# Nanobody mutations at the surface of an actinomycete excisionase

The target was an excisionase from Actinomycetes, possibly a single domain of it. The site comprised helical surfaces and neighbouring loops, and the binder was a nanobody (VHH). Every structure and binding outcome described here was computed, not measured.

Target sequence: MAHALPPLATAAEVSAYLRTPLETLKYWRARRRGPAWVKVGAAVRYRREDVEQYLAANTQQPRSPQQSRRRNRAA

Starting nanobody: QVQLQESGGGLVQAGGSLRLSCAASGSTSGIIGMGWYRQAPGKEREFVATIINGYLTVYADSVKGRFTISRDNAKNTVYLQMNSLKPEDTAVYYCAVLEMDLPLGRLRVSYWGQGTQVTVSS

The two are predicted to dock like this:
């Protein structure tokens, strides 16, 4: 948990990593929020680099999150 | 519910070094990252560095190669080692705690420290 995600992480692994419930991750996916994700067959997966990019982009905004909306999470 | 205690600021000559520290106490289970932001007179507060989950570090371009953020894994304490300081690094440095904003799906600063002055003289 205190270490890097695997290169292609499950929703459960991301849930633990971000301290975010699975149902909240599902909500984010439906609303185009949170880290980018892909489908592998029927399964949702998260690329480690996409989760890390999402976190890095979020730390560079000292003002309101709504002020500078970044669309890279929609990819 | 989180208290931040900063230390390590002060006056230093250009080319010198300072080490800032920030300890978080209280309800710390939601903390996903900690970091430093700074505000110079007449400017907006700007990002300096963060460490997320104790290993993922992010730096502003202006400090890369000169500043190093680290975390003591036994404590909720982060350090900012500032080397090769320049007059433009003069600012109030604020410790920040990052937590997930669950509805928005974004990190936000949930707590700020009181700030510590860093002054770099030429």
């Amino acid at each position: 948990m205190a270490h890097a995600l695997p290169p292609l992480a499950t929703a459960a692994e991301v849930s633990a990593y971000l301290r975010t419930p699975l149902e909240t991750l599902k909500y984010w996916r439906a609303r185009r929020r949170g880290p980018a994700w892909v489908k592998v067959g029927a399964a949702v997966r998260y690329r480690r680099e996409d989760v890390e990019q999402y976190l890095a982009a979020n730390t560079q905004q000292p003002r309101s999150p709504q002020q500078s909306r970044r669309r890279n999470r929609a990819a | 519910q989180v208290q931040l205690q900063e230390s390590g600021g002060g006056l230093v000559q250009a080319g010198g070094s300072l080490r800032l520290s920030c300890a978080a106490s209280g309800s710390t289970s939601g903390i996903i990252g900690m970091g430093w932001y700074r505000q110079a007179p007449g400017k907006e507060r700007e990002f300096v560095a963060t460490i997320i989950n104790g290993y993922l570090t992010v730096y502003a371009d202006s400090v890369k190669g000169r500043f190093t953020i680290s975390r003591d894994n036994a404590k909720n304490t982060v350090y900012l080692q500032m080397n090769s300081l320049k007059p433009e690094d003069t600012a109030v440095y604020y410790c920040a705690v990052l937590e997930m904003d669950l509805p928005l799906g974004r990190l936000r600063v949930s707590y700020w420290g009181q700030g510590t002055q860093v002054t770099v003289s030429s």

Residues are numbered sequentially along each chain, without an antibody numbering scheme. In the starting model, CDR1 touched target L18, CDR2 lay against target Y17, R19, E52, L55 and T59, and CDR3 reached target W28, R33, Y54 and N58. Framework residues met target T59, Q60 and P62. All mutations were in the binder, and each variant was built on and compared with the current lead, initially the starting design.

## T50S and G105D

The T50S/G105D variant showed a loss of predicted affinity. In CDR2, serine gave up most of the packing that T50 had made on target T59. In CDR3, D105 kept the glycine's backbone hydrogen bond to target Y54 and added packing on W28 and R33, hydrogen bonds to G34 and Y54, and a salt bridge with R69. Binder L107 lost its backbone bond to target N58. Placing a charge against tryptophan may have cost more than the new bonds returned, although neither mutation was tested alone.

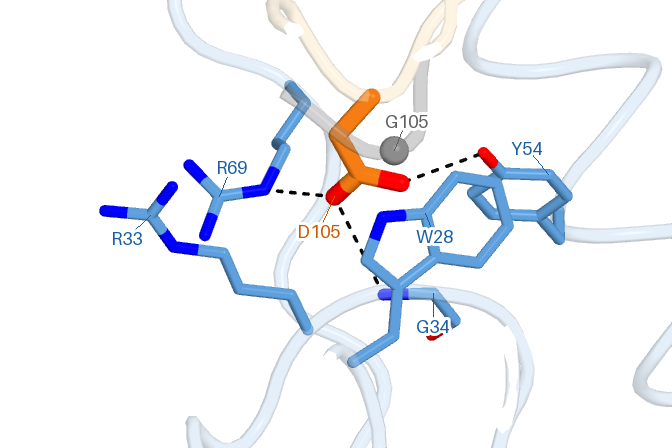
G105D beside target W28, R33, G34, Y54 and R69, with the old side chain gray, the new one orange and target residues blue. Throughout, dashed lines are the polar contacts of just the one model drawn; the text follows the consensus of the predictions, so the two can differ.

## N53Q, L56P and V58T

Once N53Q, L56P and V58T were made, the modelled interaction was severely undermined. In the current lead, these CDR2 positions had hydrogen bonded to target Y17 and R19 (N53), packed on E52 and L55 (L56), and touched A56 and Q60 (V58). The variant could not be placed reliably. Proline may have distorted the loop, or the longer glutamine may have overshot its partners.

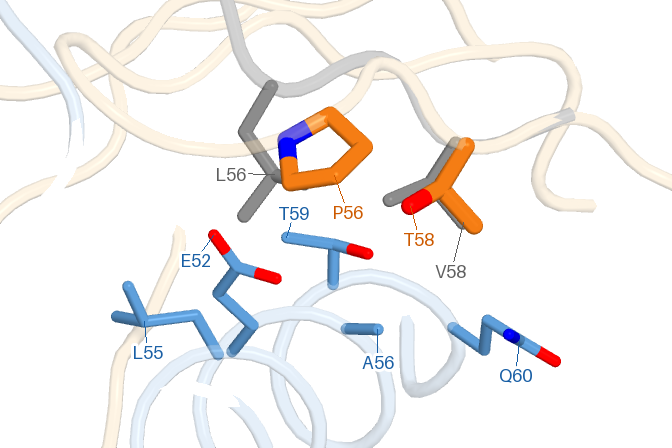
V58T and L56P laid onto the earlier design's pose, with target E52, L55, A56, T59 and Q60.

## G30V

With G30V, the binder was predicted to grip the target about as well as before. Glycine and valine at this CDR1 position both only grazed target R19, so the added nonpolar bulk apparently found nothing to cover.

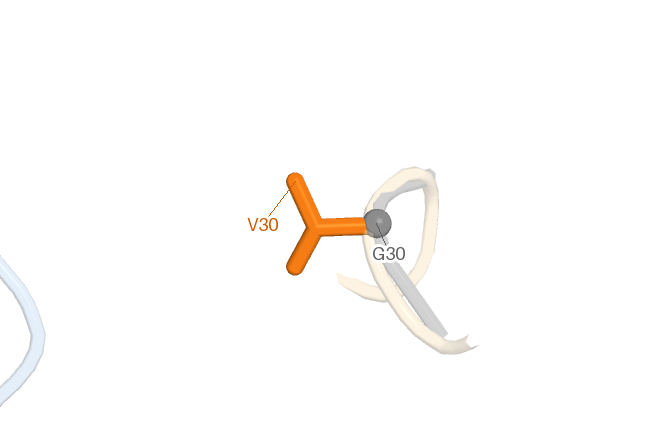
G30V, with no target residue close enough to draw.

## L107Q

L107Q left predicted affinity essentially level. The CDR3 leucine had packed on target L55 and N58 and bonded to N58 through its backbone. Glutamine kept that packing but hydrogen bonded instead to T59 and the backbone of L55. Its similar reach and neutral amide plausibly suited this partly polar patch. The starting design remained the current lead.

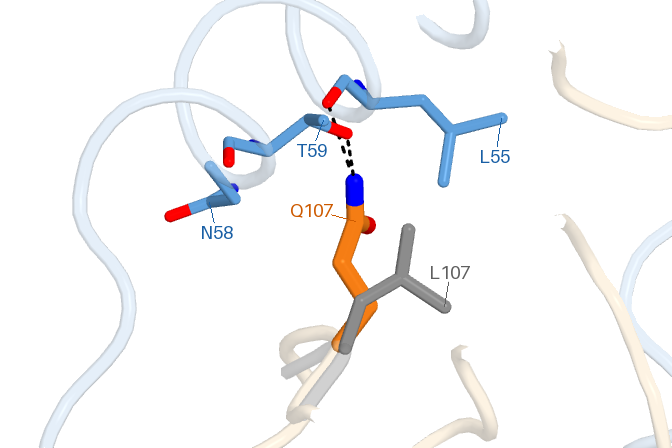
L107Q with target L55, N58 and T59.

## I32L, L56M and L107G

Once I32L, L56M and L107G were introduced, the computed interaction weakened. The original residues had packed on target L18 (I32), E52 and L55 (L56), and L55 and N58 (L107). No dependable pose emerged for the variant. Removing the side chain at 107 was the most drastic change chemically, but the two conservative replacements could also have contributed.

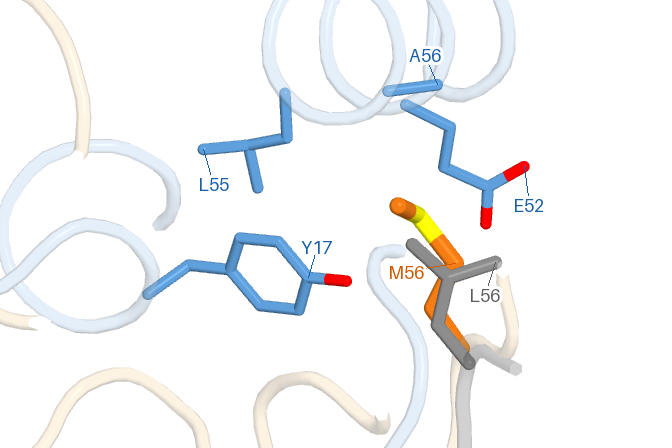
L56M with target Y17, E52, L55 and A56.

## I32E, T50G and L56S

With I32E, T50G and L56S, the binder was expected to hold the target far less well. Its position on the target became uncertain. The mutations put a charge where isoleucine had met target L18, removed the side chain resting on T59, and shortened the one covering E52 and L55. The combined loss of nonpolar packing was a likely cause.

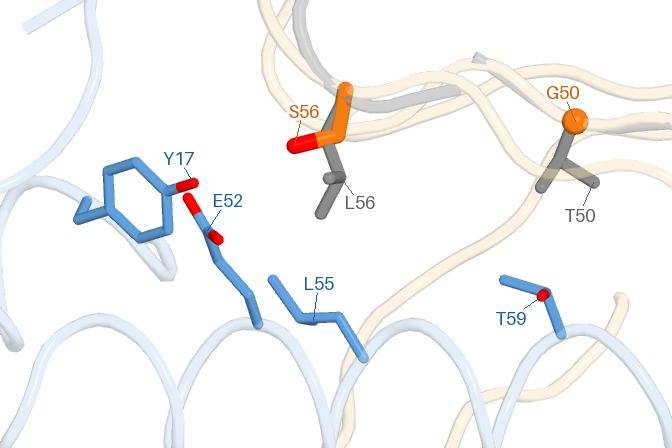
L56S and T50G laid onto the earlier design's pose, with target Y17, E52, L55 and T59.

## S29K

The S29K variant was about equal to the current lead in predicted affinity. Like serine, lysine at this CDR1 position made only glancing contact with target R19, suggesting that its charge stayed mostly in solvent.

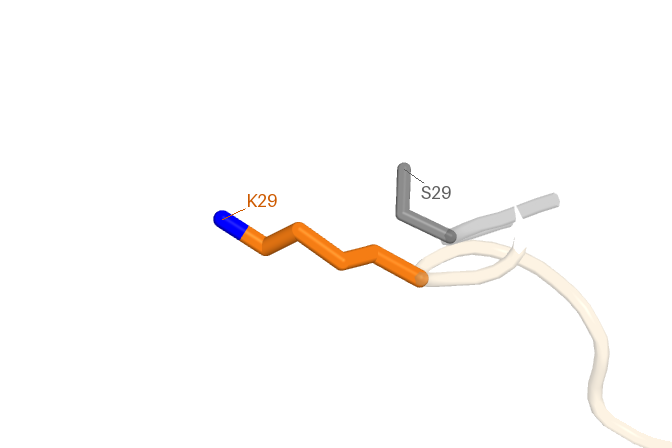
S29K, with no target residue near enough to show.

## G105A and R106L

Once G105A and R106L were made in CDR3, the predicted interaction was strengthened. A105 retained the backbone hydrogen bond to target Y54 and added packing on W28. R106 had only brushed target Y54 and N58, whereas leucine packed on N58 and Q60. Binder L107 gained packing on target T59 while losing it on N58, and binder T50 lost its packing on T59.

A methyl group suits a tryptophan ring and, unlike the earlier aspartate, brings no charge to bury. Leucine may also have helped by removing a positive charge near an arginine-rich target. The two effects were not separated, and both mutations entered the current lead.

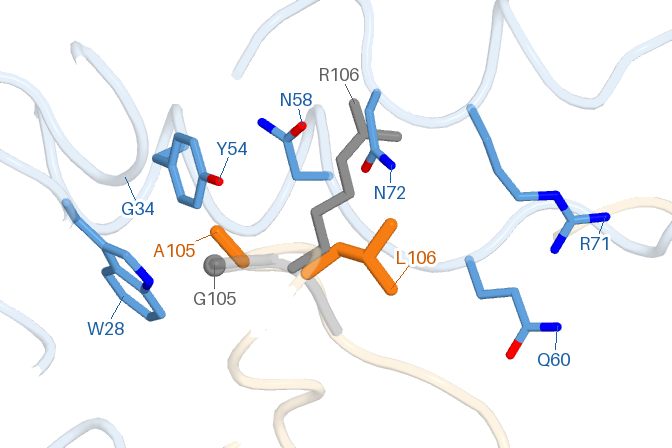
R106L and G105A with target W28, G34, Y54, N58, Q60, R71 and N72.

## L56F, L104Y and L107F

With L56F, L104Y and L107F, the modelled grip was about the same. F56 packed on target E52 and L55 as leucine had, and position 104 stayed peripheral. F107 kept the packing on target L55 and T59 and added N58. The pose shifted, however, and binder M100 lost its packing on target L18. The larger rings seemed to trade contacts without net benefit, and they were not kept.

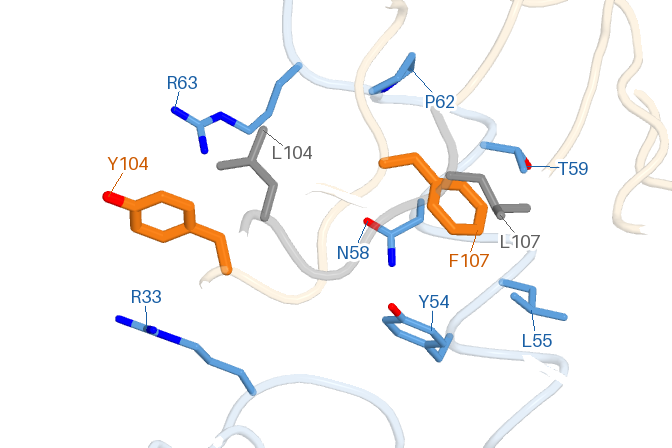
L107F and L104Y with target R33, Y54, L55, N58, T59, P62 and R63.

## R108S

R108S produced little change in predicted affinity. The CDR3 arginine had packed on target Q60, while serine merely skimmed R63. Binder T50 regained packing on target T59 as L107 lost it. The arginine contact thus appeared dispensable, but the current lead was unchanged.

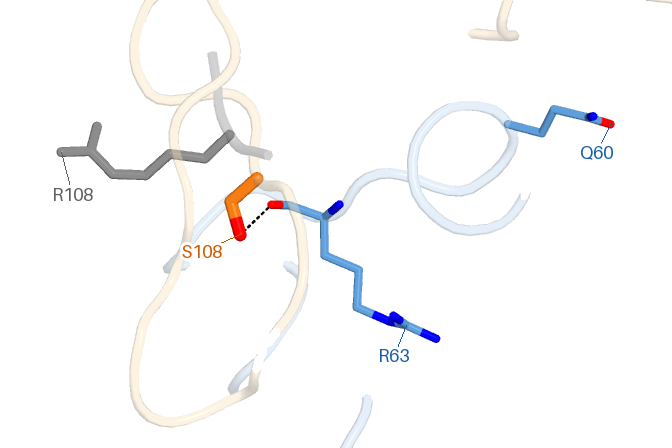
R108S with target Q60 and R63.

## V58A, P103D and L104S

Once V58A, P103D and L104S were in place, the computed interaction grew stronger. In CDR3, D103 preserved the proline's backbone hydrogen bond to target R33 and added a salt bridge with the same residue. A58 gave up the valine's packing on target A56, and S104, like the leucine before it, made little contact. Pairing an acid with an arginine already held by the backbone was the most evident explanation, though it was not tested alone. This variant became the current lead.

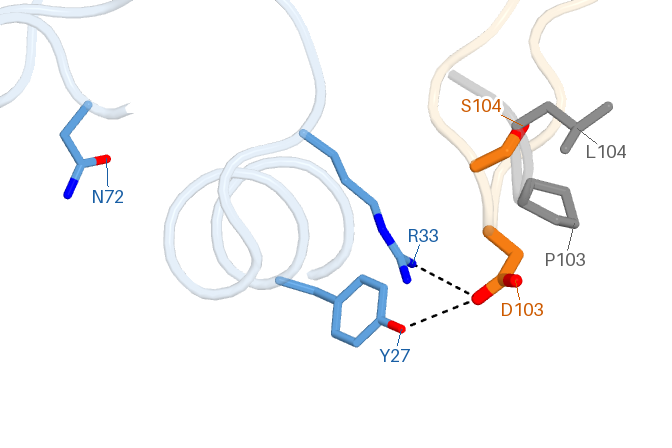
P103D and L104S with target Y27, R33 and N72.

## Y59N

With Y59N, the binder was predicted to hold the target much as before. The CDR2 tyrosine had no consistent target contact and asparagine scarcely reached target Q60, so little was at stake. The tyrosine was retained.

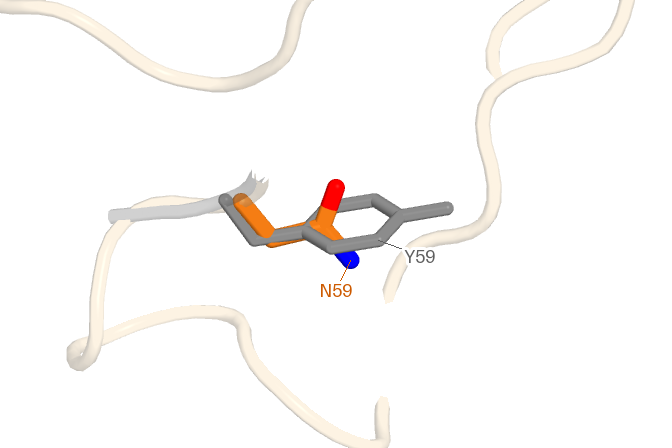
Y59N, with no target residue within drawing range.

## Y55F, A105S and L107V

The Y55F/A105S/L107V variant showed a large drop in predicted affinity. In the current lead, binder Y55 packed on target A4 and Y17 and hydrogen bonded to Y17 and E52; phenylalanine lacks the hydroxyl for such bonds. Serine added polarity where A105 had met target W28 and R33, and valine shortened the side chain that had reached L55 and N58. Any of these could have mattered, and no trustworthy pose was available to distinguish them.

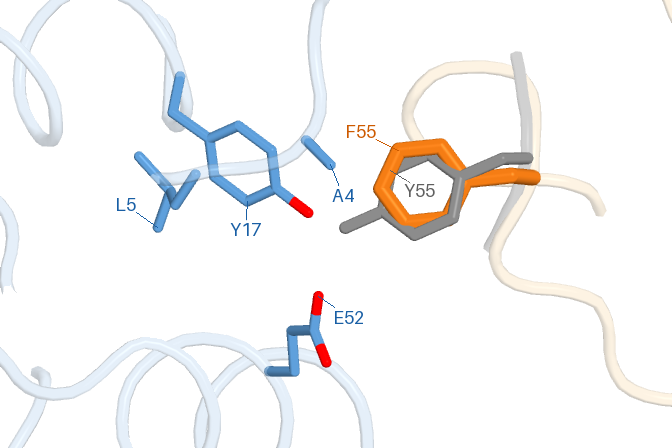
Y55F with target A4, L5, Y17 and E52.

## N53E and L107E

Once N53E and L107E were made, the predicted interaction was greatly weakened. N53 had hydrogen bonded to target R19 and the backbone of Y17, and L107 had packed on target L55 and N58. The variant had no well-defined pose. Glutamate cannot donate a side-chain hydrogen bond as asparagine can, and at 107 it would set a charge against leucine, where neutral glutamine had been tolerated. Either change might explain the result.

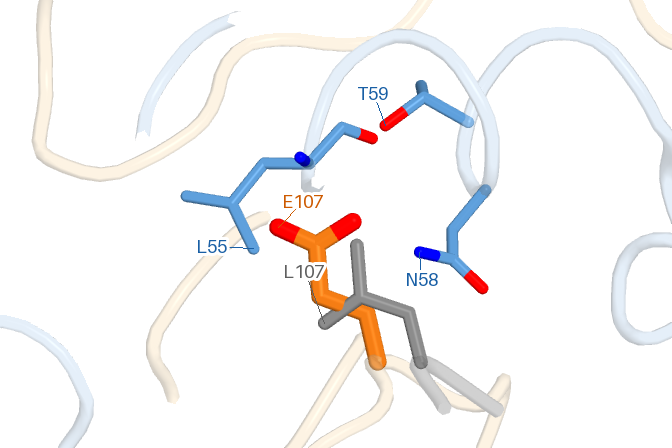
L107E laid onto the earlier design's pose, with target L55, N58 and T59.

## G54T, A58G and D103N

With G54T, A58G and D103N, the modelled grip was poorer. Binder positions 54 and 58 in CDR2 made little contact before or after. N103 kept the backbone bond to target R33 but lost the salt bridge, while binder M100 lost packing on target L18, and L102 on T20 and P21. This supported a role for the charge at 103, although altered CDR2 flexibility could not be excluded.

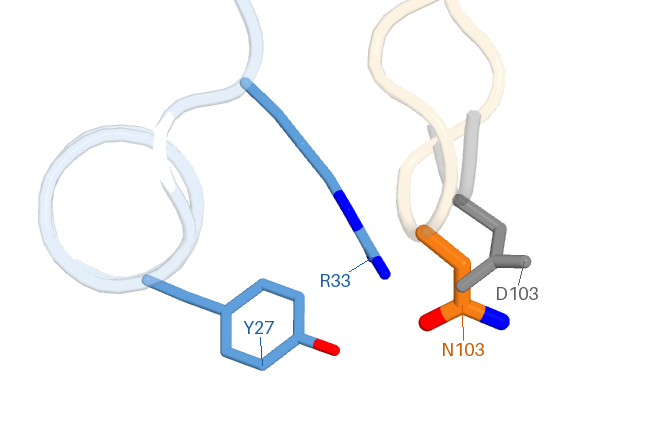
D103N with target Y27 and R33.

## G30R

G30R gave a gain in predicted affinity. Where glycine had only grazed target R19, arginine hydrogen bonded to its backbone. Binder I31 lost its own bond to R19, and L102 lost packing on target T20 and P21, so the contacts explained the gain only in part. A long hydrogen-bond donor could presumably reach a backbone carbonyl in a way that valine could not. G30R joined the current lead.

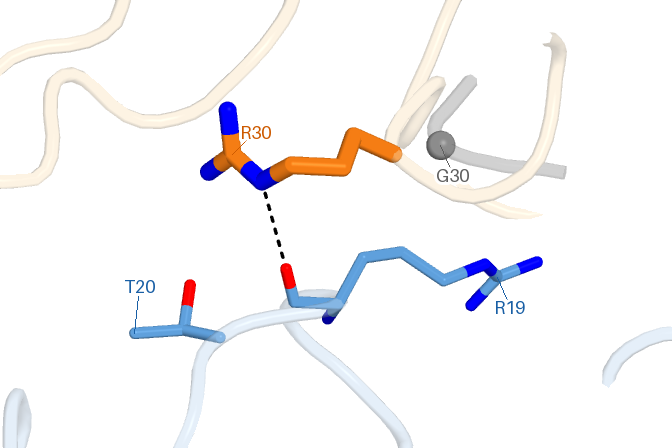
G30R with target R19 and T20.

## N53I, L102P and S104E

Once N53I, L102P and S104E were introduced, the computed interaction was much weaker. I53 packed on target Y17 and L55 but lacked the asparagine's hydrogen bond to the Y17 backbone. P102 kept the backbone bond to target W28 but lost the packing on T24, and E104 gained a backbone bond to R33. Binder R30 also lost its bond to target R19. Every replacement of N53 had accompanied a large predicted loss, suggesting a need for its short amide, though always alongside other mutations.

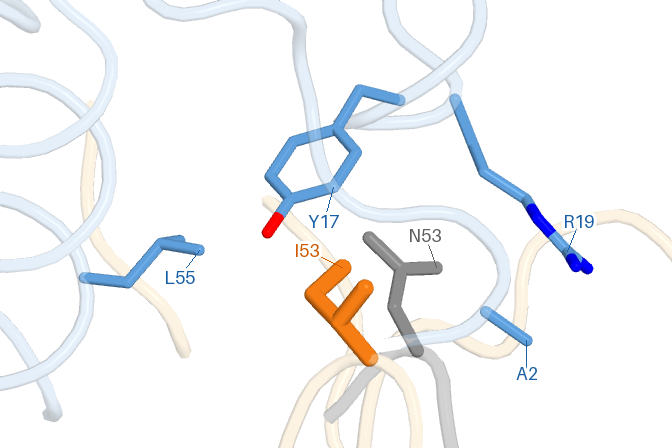
N53I with target A2, Y17, R19 and L55.

## The final design

The best design carried G30R, V58A, P103D, L104S, G105A and R106L. It was predicted to bind far better than the starting nanobody, with moderate confidence in the modelled interface.

Final nanobody: QVQLQESGGGLVQAGGSLRLSCAASGSTSRIIGMGWYRQAPGKEREFVATIINGYLTAYADSVKGRFTISRDNAKNTVYLQMNSLKPEDTAVYYCAVLEMDLDSALLRVSYWGQGTQVTVSS

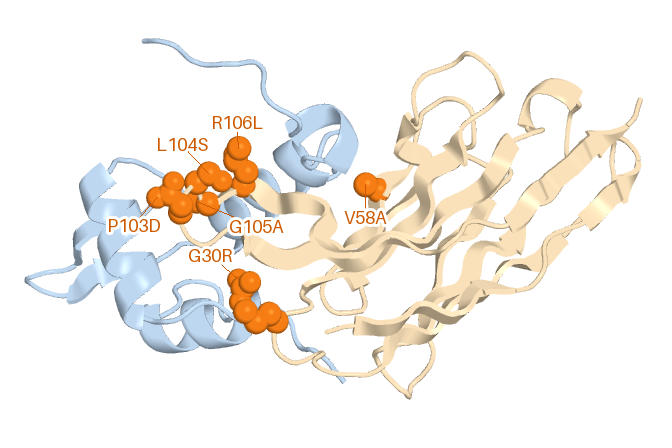
The final complex, with the target pale blue, the binder pale orange and side chains that differ from the start as orange spheres.

## What the predictions favored at this site

The predictions favored nonpolar coverage of target L18, W28 and L55, supplied by binder I32, I52, L56, M100, A105 and L107. Position 105 fared best as alanine, introduced together with L106. Position 107 accepted leucine, glutamine or phenylalanine, and position 56 leucine or phenylalanine. Binder T50, F47 and Y37 covered target T59, Q60 and P62, and L102 rested on T24.

Around this packing, the models favored well-placed polar groups: arginine at 30 for the backbone of target R19, asparagine at 53 for the backbone of Y17, tyrosine at 55 for Y17 and E52, and aspartate at 103 for R33 and Y27. Binder positions 29, 59 and 108 tolerated the changes tried.

Changes to avoid, according to the predictions, were replacing N53, removing the hydroxyl of Y55 or the charge of D103, shrinking positions 50, 56 or 107, putting proline at 56 or 102, and placing acids at 32, 105 or 107 despite the target's many arginines. These cautions all came from combined mutations and were therefore less certain than the benefit computed for G30R alone.